User: How can a small helical protein grip a surface that mixes arginines, acidic side chains, exposed backbone and hydrophobic patches? That is the problem at this site on shikimate kinase from a Planctomycetaceae bacterium.

The target is: MIITLIGYRGCGKSSVAPLLADALQCEWVDSDAVIEERAGCSIRQIFESEGETGFRLRETETLQALTAADRASTSGCFVIAAGGGAILAERNRELMKNAGPVVWLDAPDATLAARIAGDINTASRRPSLTGQSVTDEVTAVMSIRRPIYLQTATITVDADANSPDEVCRLILSKLNRGNGAQEVRS

The starting binder, 63 residues long, is: MDVEDLAERMRRIFFEYVETGGSPEEFERLFRYLLRVIEENVGEEDKEEMKDVLYDLYISILL

Computed backbone of the complex, before any changes:
Amino acid sequence: MIITLIGYRGCGKSSVAPLLADALQCEWVDSDAVIEERAGCSIRQIFESEGETGFRLRETETLQALTAADRASTSGCFVIAAGGGAILAERNRELMKNAGPVVWLDAPDATLAARIAGDINTASRRPSLTGQSVTDEVTAVMSIRRPIYLQTATITVDADANSPDEVCRLILSKLNRGNGAQEVRS
Amino acid sequence: MDVEDLAERMRRIFFEYVETGGSPEEFERLFRYLLRVIEENVGEEDKEEMKDVLYDLYISILL
């Protein structure tokens, strides 16, 4: 069973994925990190040399490799934290849905913006940003992406009111309900 | 024009573009235009910092 976490920056994929993988006693990966590993260079360098087109091709190739049917054969499961824009390509949505549950870590735009702004304040290289400027950016991007997250997800969890541990427990609860029904049959 | 002024202009332009639902090809052309503006108009001591800001903004919207 391959479980893919989707959602925008600040939704908590990087915090939840390792907790979920630990609870399921399986491995996890960040798909963006795998894109860099396979390319032998950073995402910044991919954009410099190949543009968005090259990045999106590498993203699809990476997801195709990560969602391969035998990926979970050793431990019975595998967890993917997908990049926020991975749902934009129809092929990627098909790969994720065909591989197993797709879990959307949902949060309001203001919550996402606040979490992103916290990260920016620790990264001194960025220009002076206000919380409002980040909020406007998130709102604009999410107006396009939110319908796509909704149509791609098989499971949606509230990542605003719940800590990463609580989100992980909610995901496990929703996964167990499906598995329990199947195990009754021989 | 300093780094903060250019970054705010670039952010406003990218925000308006995303809000109107522009094509990926048009967004990439806008990005490359701004990159050229930096190359041609920003002094060498600030140029690399400005490129980093532009790339960070562009990638953060796309990722």
């Amino acid at each position: 069973m391959i479980i893919t976490l989707i959602g925008y920056r600040g939704c908590g994929k990087s915090s939840v994925a390792p907790l979920l993988a630990d609870a399921l006693q399986c491995e996890w990966v960040d798909s963006d990190a795998v894109i860099e590993e396979r390319a032998g260079c950073s995402i910044r360098q991919i954009f410099e040399s190949e543009g968005e087109t090259g990045f999106r091709l590498r993203e699809t190739e990476t997801l195709q490799a990560l969602t391969a049917a035998d990926r979970a054969s050793t431990s019975g499961c595998f967890v993917i934290a997908a990049g926020g824009g991975a749902i934009l390509a129809e092929r990627n949505r098909e790969l994720m849905k065909n591989a197993g549950p797709v879990v959307w870590l949902d949060a309001p735009d203001a919550t996402l913006a606040a979490r992103i702004a916290g990260d920016i304040n620790t990264a001194s290289r960025r220009p002076s940003l206000t919380g409002q400027s980040v909020t406007d950016e998130v709102t604009a991007v999410m107006s396009i992406r939110r319908p796509i997250y909704l149509q791609t997800a098989t499971i949606t969890v509230d990542a605003d009111a719940n800590s990463p541990d609580e989100v992980c427990r909610l995901i496990l609860s929703k996964l167990n309900r499906g598995n329990g029904a199947q195990e009754v049959r021989s | 024009m300093d780094v903060e002024d250019l970054a705010e202009r670039m952010r406003r332009i990218f925000f308006e573009y995303v809000e109107t639902g522009g094509s990926p090809e048009e967004f990439e052309r806008l990005f490359r235009y701004l990159l050229r503006v930096i190359e041609e108009n920003v002094g060498e001591e600030d140029k690399e910092e400005m490129k980093d800001v532009l790339y960070d903004l562009y990638i953060s919207i796309l990722l």

Advisor: It has to cover the hydrophobic patches while supplying partners for the polar groups it shields from water. The starting model lays binder helix 1 along target D136, E137 and A140, and helix 3 against target R44 and F47. All structures and binding changes here are computed predictions, not measurements. Each candidate is compared with the reference, the best design up to that point.

User: Rate E28D, in helix 2, as a modification to binding.

Advisor: Beneficial, by prediction. The glutamate only grazes target G51 and E52. The aspartate settles against both and hydrogen-bonds to the backbone of target E52 and T53, and to the T53 side chain. Its shorter reach seems to put the carboxylate where those donors are. Binder D56 also gains a salt bridge to target R44, and Y58 a hydrogen bond to the target's E52 backbone. This becomes the reference.

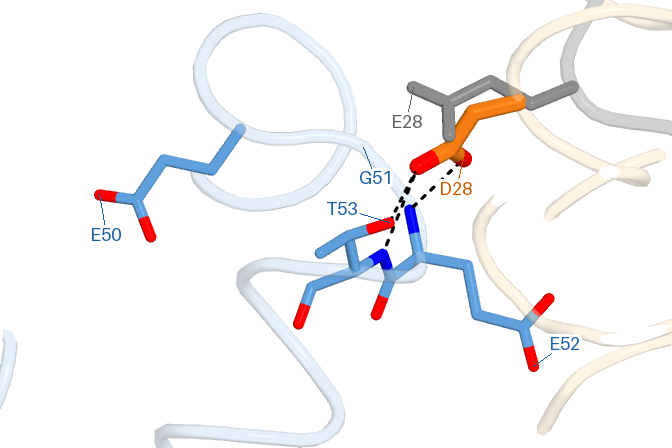
E28D beside target G51, E52 and T53, with the old side chain gray, the new one orange and target residues blue. Each close-up shows one of several predicted models, with close polar atoms joined by dashes; some don't hold up in repeat predictions, and the text doesn't count them.

User: Tell me plainly whether T20V with D28Q helps or harms binding.

Advisor: It is predicted to harm it badly. Position 20, in helix 1, has no lasting target contact with either side chain. Q28 gives up the aspartate's hydrogen bonds, and the contacts just gained by binder D56 and Y58 go too. That may contribute, though T20V could also affect the binder's own helix. Neither is kept.

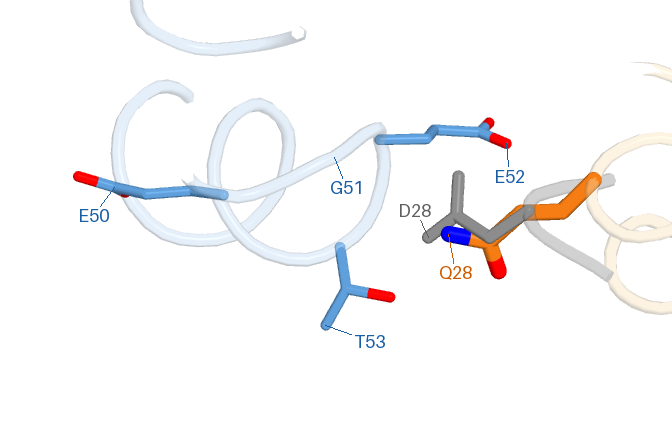
D28Q with target E50, G51, E52 and T53.

User: How would you characterise the impact of V18L, D56E and L62E on the bound state?

Advisor: The predicted bound state is greatly destabilised, with no reliable placement of the binder. In the reference, V18 in helix 1 rests on target A140 and V141. In helix 3, D56 pairs with target R44 and R125, and L62 lies against target F47 and E52. Without new contacts to inspect, no single mutation can be blamed, and all are dropped.

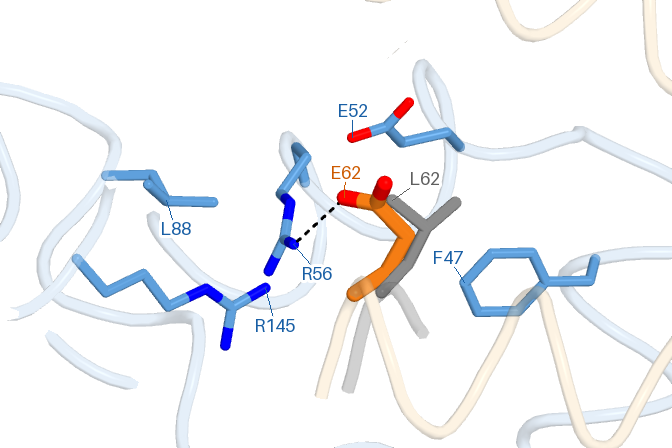
L62E with target F47, E52, R56 and R145.

User: Does Y55W, in helix 3, bring about stronger binding than the reference?

Advisor: No, predicted binding weakens. Tyrosine lies against target R44 and E48, and tryptophan adds F47. However, binder D56 loses its salt bridge to target R44, while Y58 and S60 lose hydrogen bonds. The larger ring probably nudges the helix away from those partners, so Y55 stays.

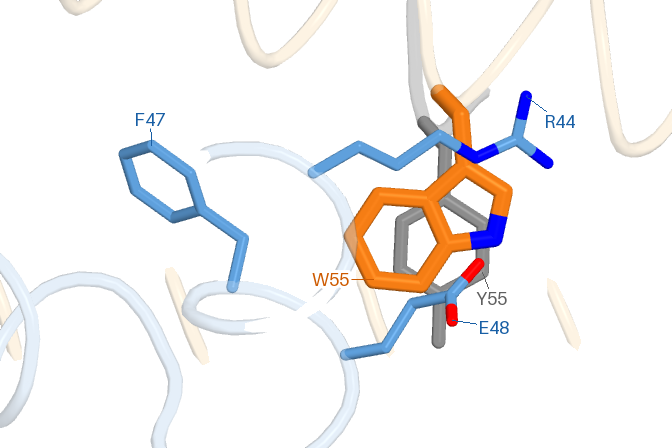
Y55W with target R44, F47 and E48.

User: Would E4M hurt how this binder sticks to the target?

Advisor: No, likely no real effect. In the reference, E4, near the start of helix 1, has no persistent partner. Methionine reaches target S128, but a small polar residue presumably offers it little hydrophobic surface to bury. The reference is unchanged.

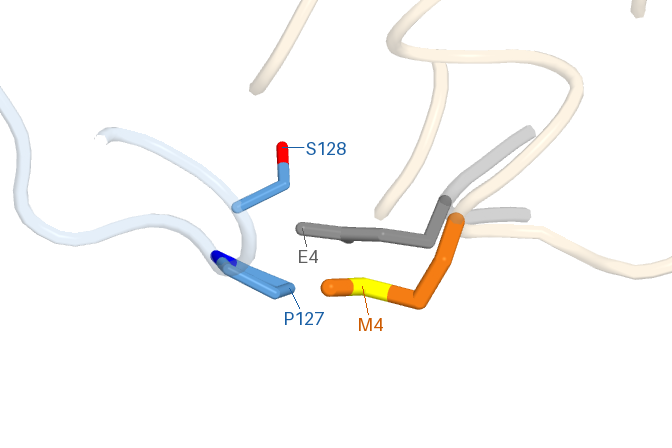
E4M with target P127 and S128.

User: What happens to binding when the binder carries R11M, D28L and I59F?

Advisor: It probably deteriorates sharply, and no trustworthy complex emerges. R11 in helix 1 hydrogen-bonds to target S133, and D28 to target E52 and T53, which hydrophobic replacements cannot reproduce. I59 in helix 3, against target R44 and F47, also becomes bulkier. Any of these could matter, and none is kept.

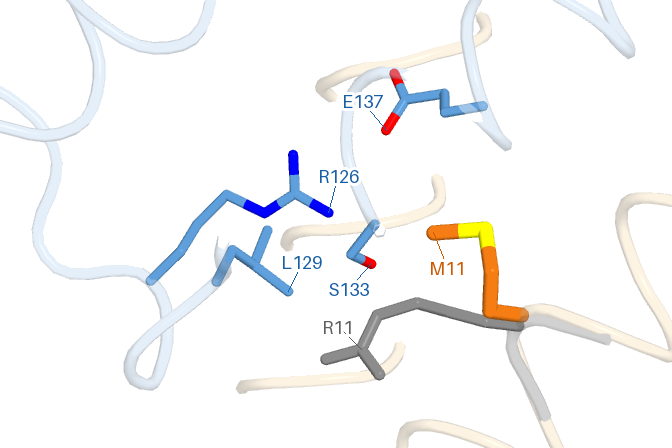
R11M laid onto the earlier design's pose, with target R126, L129, S133 and E137.

User: Rate L62E on its own.

Advisor: Harmful, most likely. Glutamate keeps the leucine's contacts with target F47 and E52 and even forms a salt bridge with target R56. But it brings negative charge close to target E52, and the backbone hydrogen bond to target R145 disappears. Those costs appear to outweigh the new ion pair, so L62 stays.

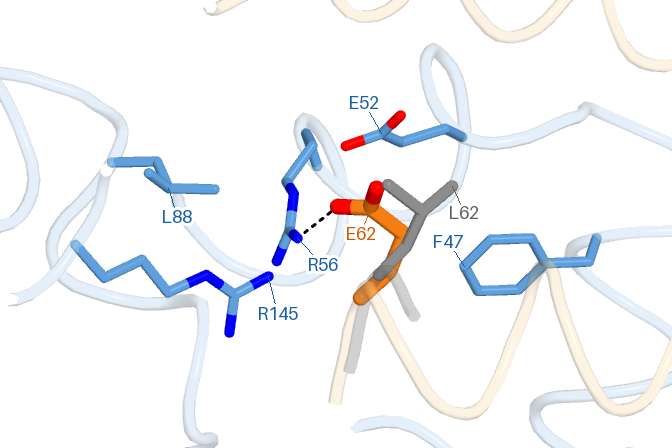
L62E with target F47, E52, R56 and R145.

User: Do F15K, E25T and D28K together help or harm?

Advisor: They are predicted to harm greatly, leaving no dependable binding arrangement. F15 in helix 1 covers target D136, E137 and A140, while E25 in helix 2 only brushes target T53. Lysine at 28 cannot accept the hydrogen bonds that aspartate does, which is one possible cause among three changes. The reference holds.

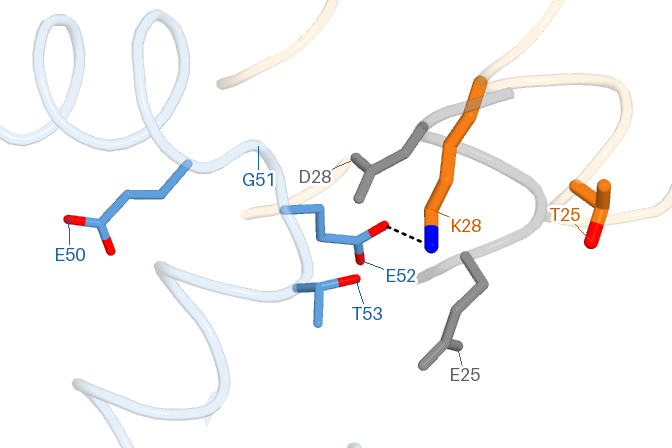
D28K and E25T with target G51, E52 and T53.

User: What is the impact of E25T, I59W and L62S on the bound state?

Advisor: It is expected to be severely destabilised, and the model cannot place the binder with confidence. Besides changing the marginal E25, this enlarges one of the residues against target F47 and shrinks another. Crowding at 59 and lost hydrophobic cover at 62 are plausible but unproven explanations. All three are discarded.

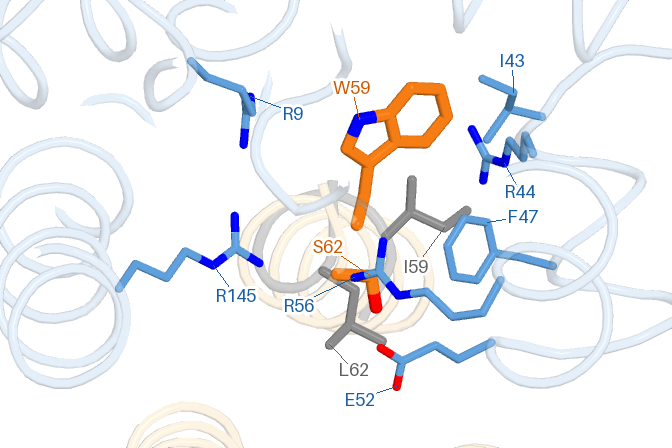
L62S and I59W with target R44, F47, E52 and R56.

User: Do R11H, F15V and D56E give stronger binding than the reference?

Advisor: Yes, stronger binding is predicted. Where arginine hydrogen-bonded to target S133, histidine leans on it and bonds to target E137. V15 keeps the phenylalanine's contacts with target D136 and E137 but lets go of A140. E56 only skims target R44 and R125, giving up the salt bridges, and binder S60 and I61 lose hydrogen bonds. Smaller side chains may seat helix 1 better, but the contacts don't clearly explain the gain. All three enter the new reference.

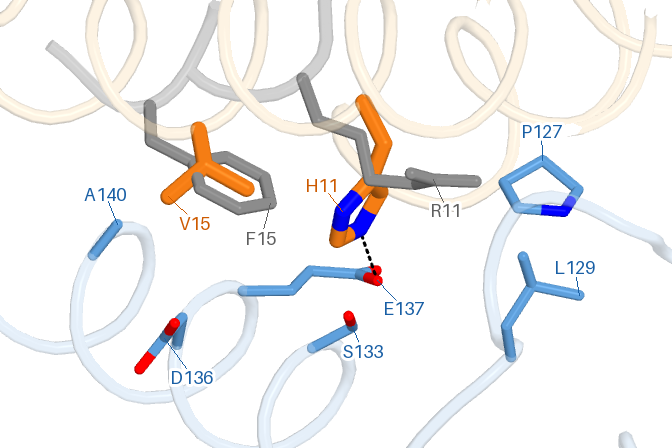
R11H and F15V with target S133, D136, E137 and A140.

User: Would D28E with D52L hurt?

Advisor: No, predicted binding hardly moves. E28 loses the aspartate's hydrogen bonds and sits near the like charge of target E52. In helix 3, L52 trades a salt bridge with target R44 for nonpolar contact with it. New hydrogen bonds from binder E8 and I61, and contact between Y55 and target F47, may compensate. D28 is therefore not indispensable in every setting, though the reference keeps it and D52.

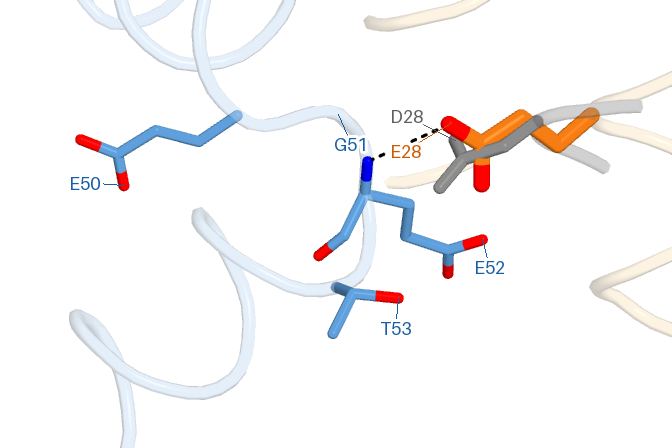
D28E with target G51, E52 and T53.

User: What happens to binding with H11S and E56Q?

Advisor: It probably falls a long way. Serine still hydrogen-bonds to target E137 but lacks the ring's contact with target S133. Q56 loses even the faint touch on target R44 and R125, along with a negative charge that could attract them from a distance. Either loss might be responsible, and both mutations are rejected.

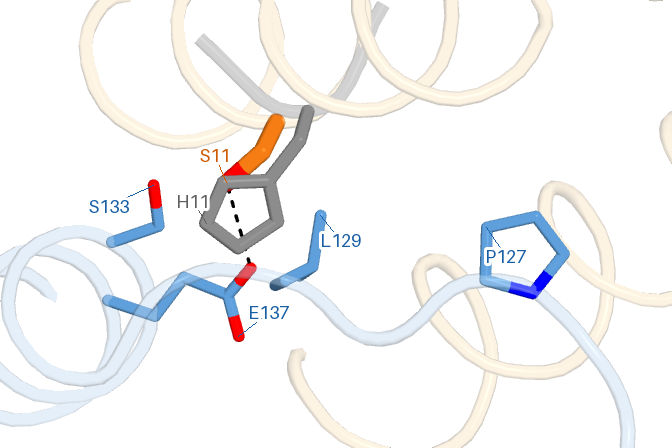
H11S with target L129, S133 and E137.

User: Rate E4D for its effect on binding.

Advisor: Neutral, most likely. Unlike the unengaged glutamate, aspartate forms a salt bridge with target R126, and binder S60 gains a backbone hydrogen bond to target Y8. An ion pair at the interface's edge competes with water, which may be why it adds so little. E4 stays.

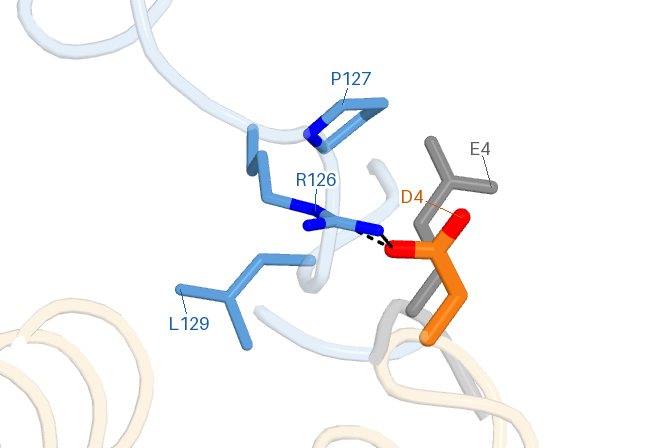
E4D with target R126, P127 and L129.

User: Plainly, do E25Q and L62M help or harm?

Advisor: Neither, really, according to the prediction. Position 25 still just brushes target T53. M62 loses the leucine's contact with target E52 but preserves the backbone hydrogen bonds to target R56 and R145. Around target F47, binder F31 and Y55 move in as I59 withdraws. Another uncharged, hydrophobic residue seems tolerable at 62, but the reference stands.

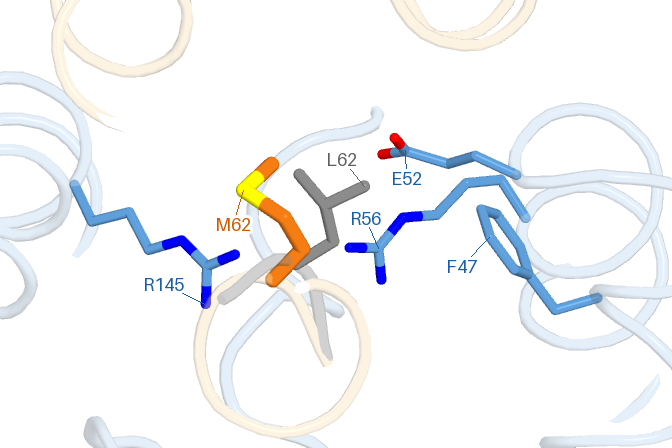
L62M with target F47, E52, R56 and R145.

User: How would you characterise the bound state with E19R and I59L?

Advisor: It is predicted to be stabilised. Position 19, in helix 1, touches target A140 before and after. L59 leaves target R44 and F47 and only grazes target R9. The binder shifts: F31 meets target F47, and H11 gains contact with target E137 and a hydrogen bond to the S133 backbone, while L62 loses its bond to target R145. Positive charge may suit the acidic stretch around target D136, though R19 shows no salt bridge and the shift could matter as much. Both mutations enter the reference.

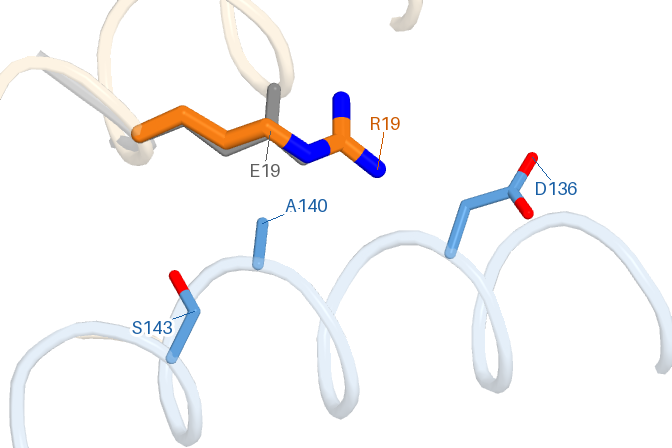
E19R with target D136, A140 and S143.

User: Do V15S, R19E and E49D strengthen binding?

Advisor: No, predicted binding weakens greatly. Serine makes only glancing contact with target D136 and E137, which valine covered, and E19 still touches target A140. In helix 3, D49 keeps the salt bridge to target R125 and adds one to R126. Binder H11 and Y55 lose hydrogen bonds to the target's backbone. A looser, more negative helix 1 beside acidic residues may be the cost, and the extra ion pair does not rescue the candidate. None is kept.

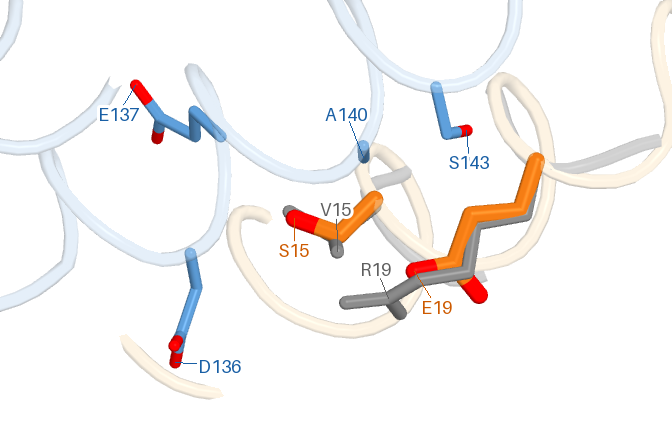
R19E and V15S with target D136, E137 and A140.

User: Would E25Q alone hurt?

Advisor: No, likely no real effect. Either side chain makes only fleeting contact with target T53, so the charge seems to matter little there. Binder E49 loses its salt bridge to target R125 with no evident penalty. The reference is unchanged.

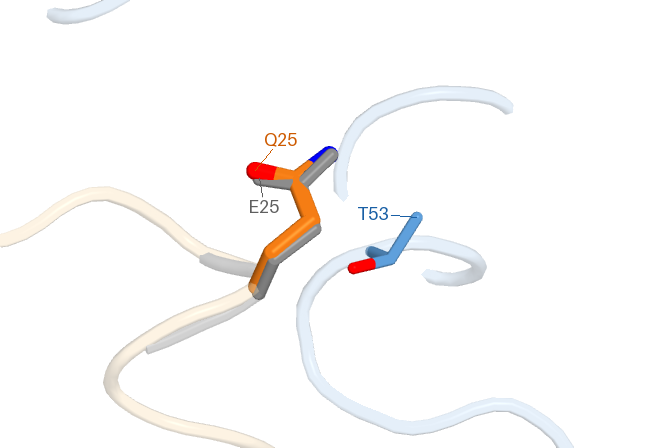
E25Q with target T53.

User: Which design comes out best overall?

Advisor: The one carrying R11H, F15V, E19R, E28D, D56E and I59L. It has a confidently modelled interface and is predicted to bind far better than the start.

Its sequence is: MDVEDLAERMHRIFVEYVRTGGSPEEFDRLFRYLLRVIEENVGEEDKEEMKDVLYELYLSILL

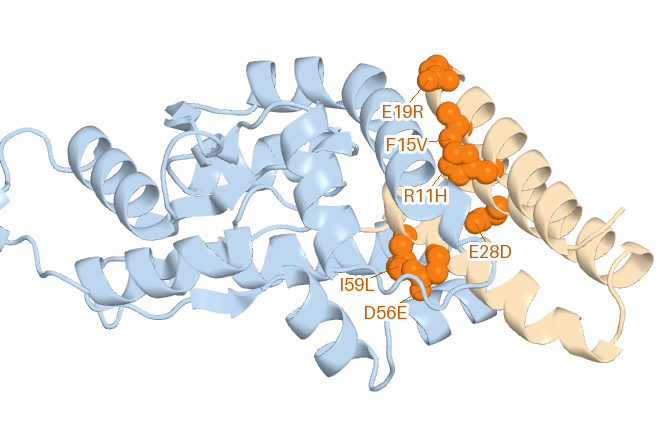
The final complex, with the target pale blue, the binder pale orange and side chains that differ from the start as orange spheres.

User: What does this target want from a binder?

Advisor: On helix 1, facing target S133 to V141, the predictions favor histidine at 11, compact hydrophobic residues at 15 and 18, and arginine at 19, though the gains at 11, 15 and 19 come only in combinations. On helix 2, they favor aspartate at 28 to accept hydrogen bonds from target E52 and T53, the only improvement isolated to one mutation.

In the best model, binder F31, Y55, Y58 and L62 surround target F47, while the backbone of residues 60 to 63 hydrogen-bonds to target Y8, R56, G84 and R145. Acidic residues at binder positions 49 and 52 meet target R125 and R44, and the favored design also has glutamate at 56 and leucine at 59.

The predictions disfavor tryptophan at 55 and negative charge at 62, and give reason for caution with serine at 11 or 15. Positions 4 and 25 offer little, and an added salt bridge is no guarantee of better predicted binding.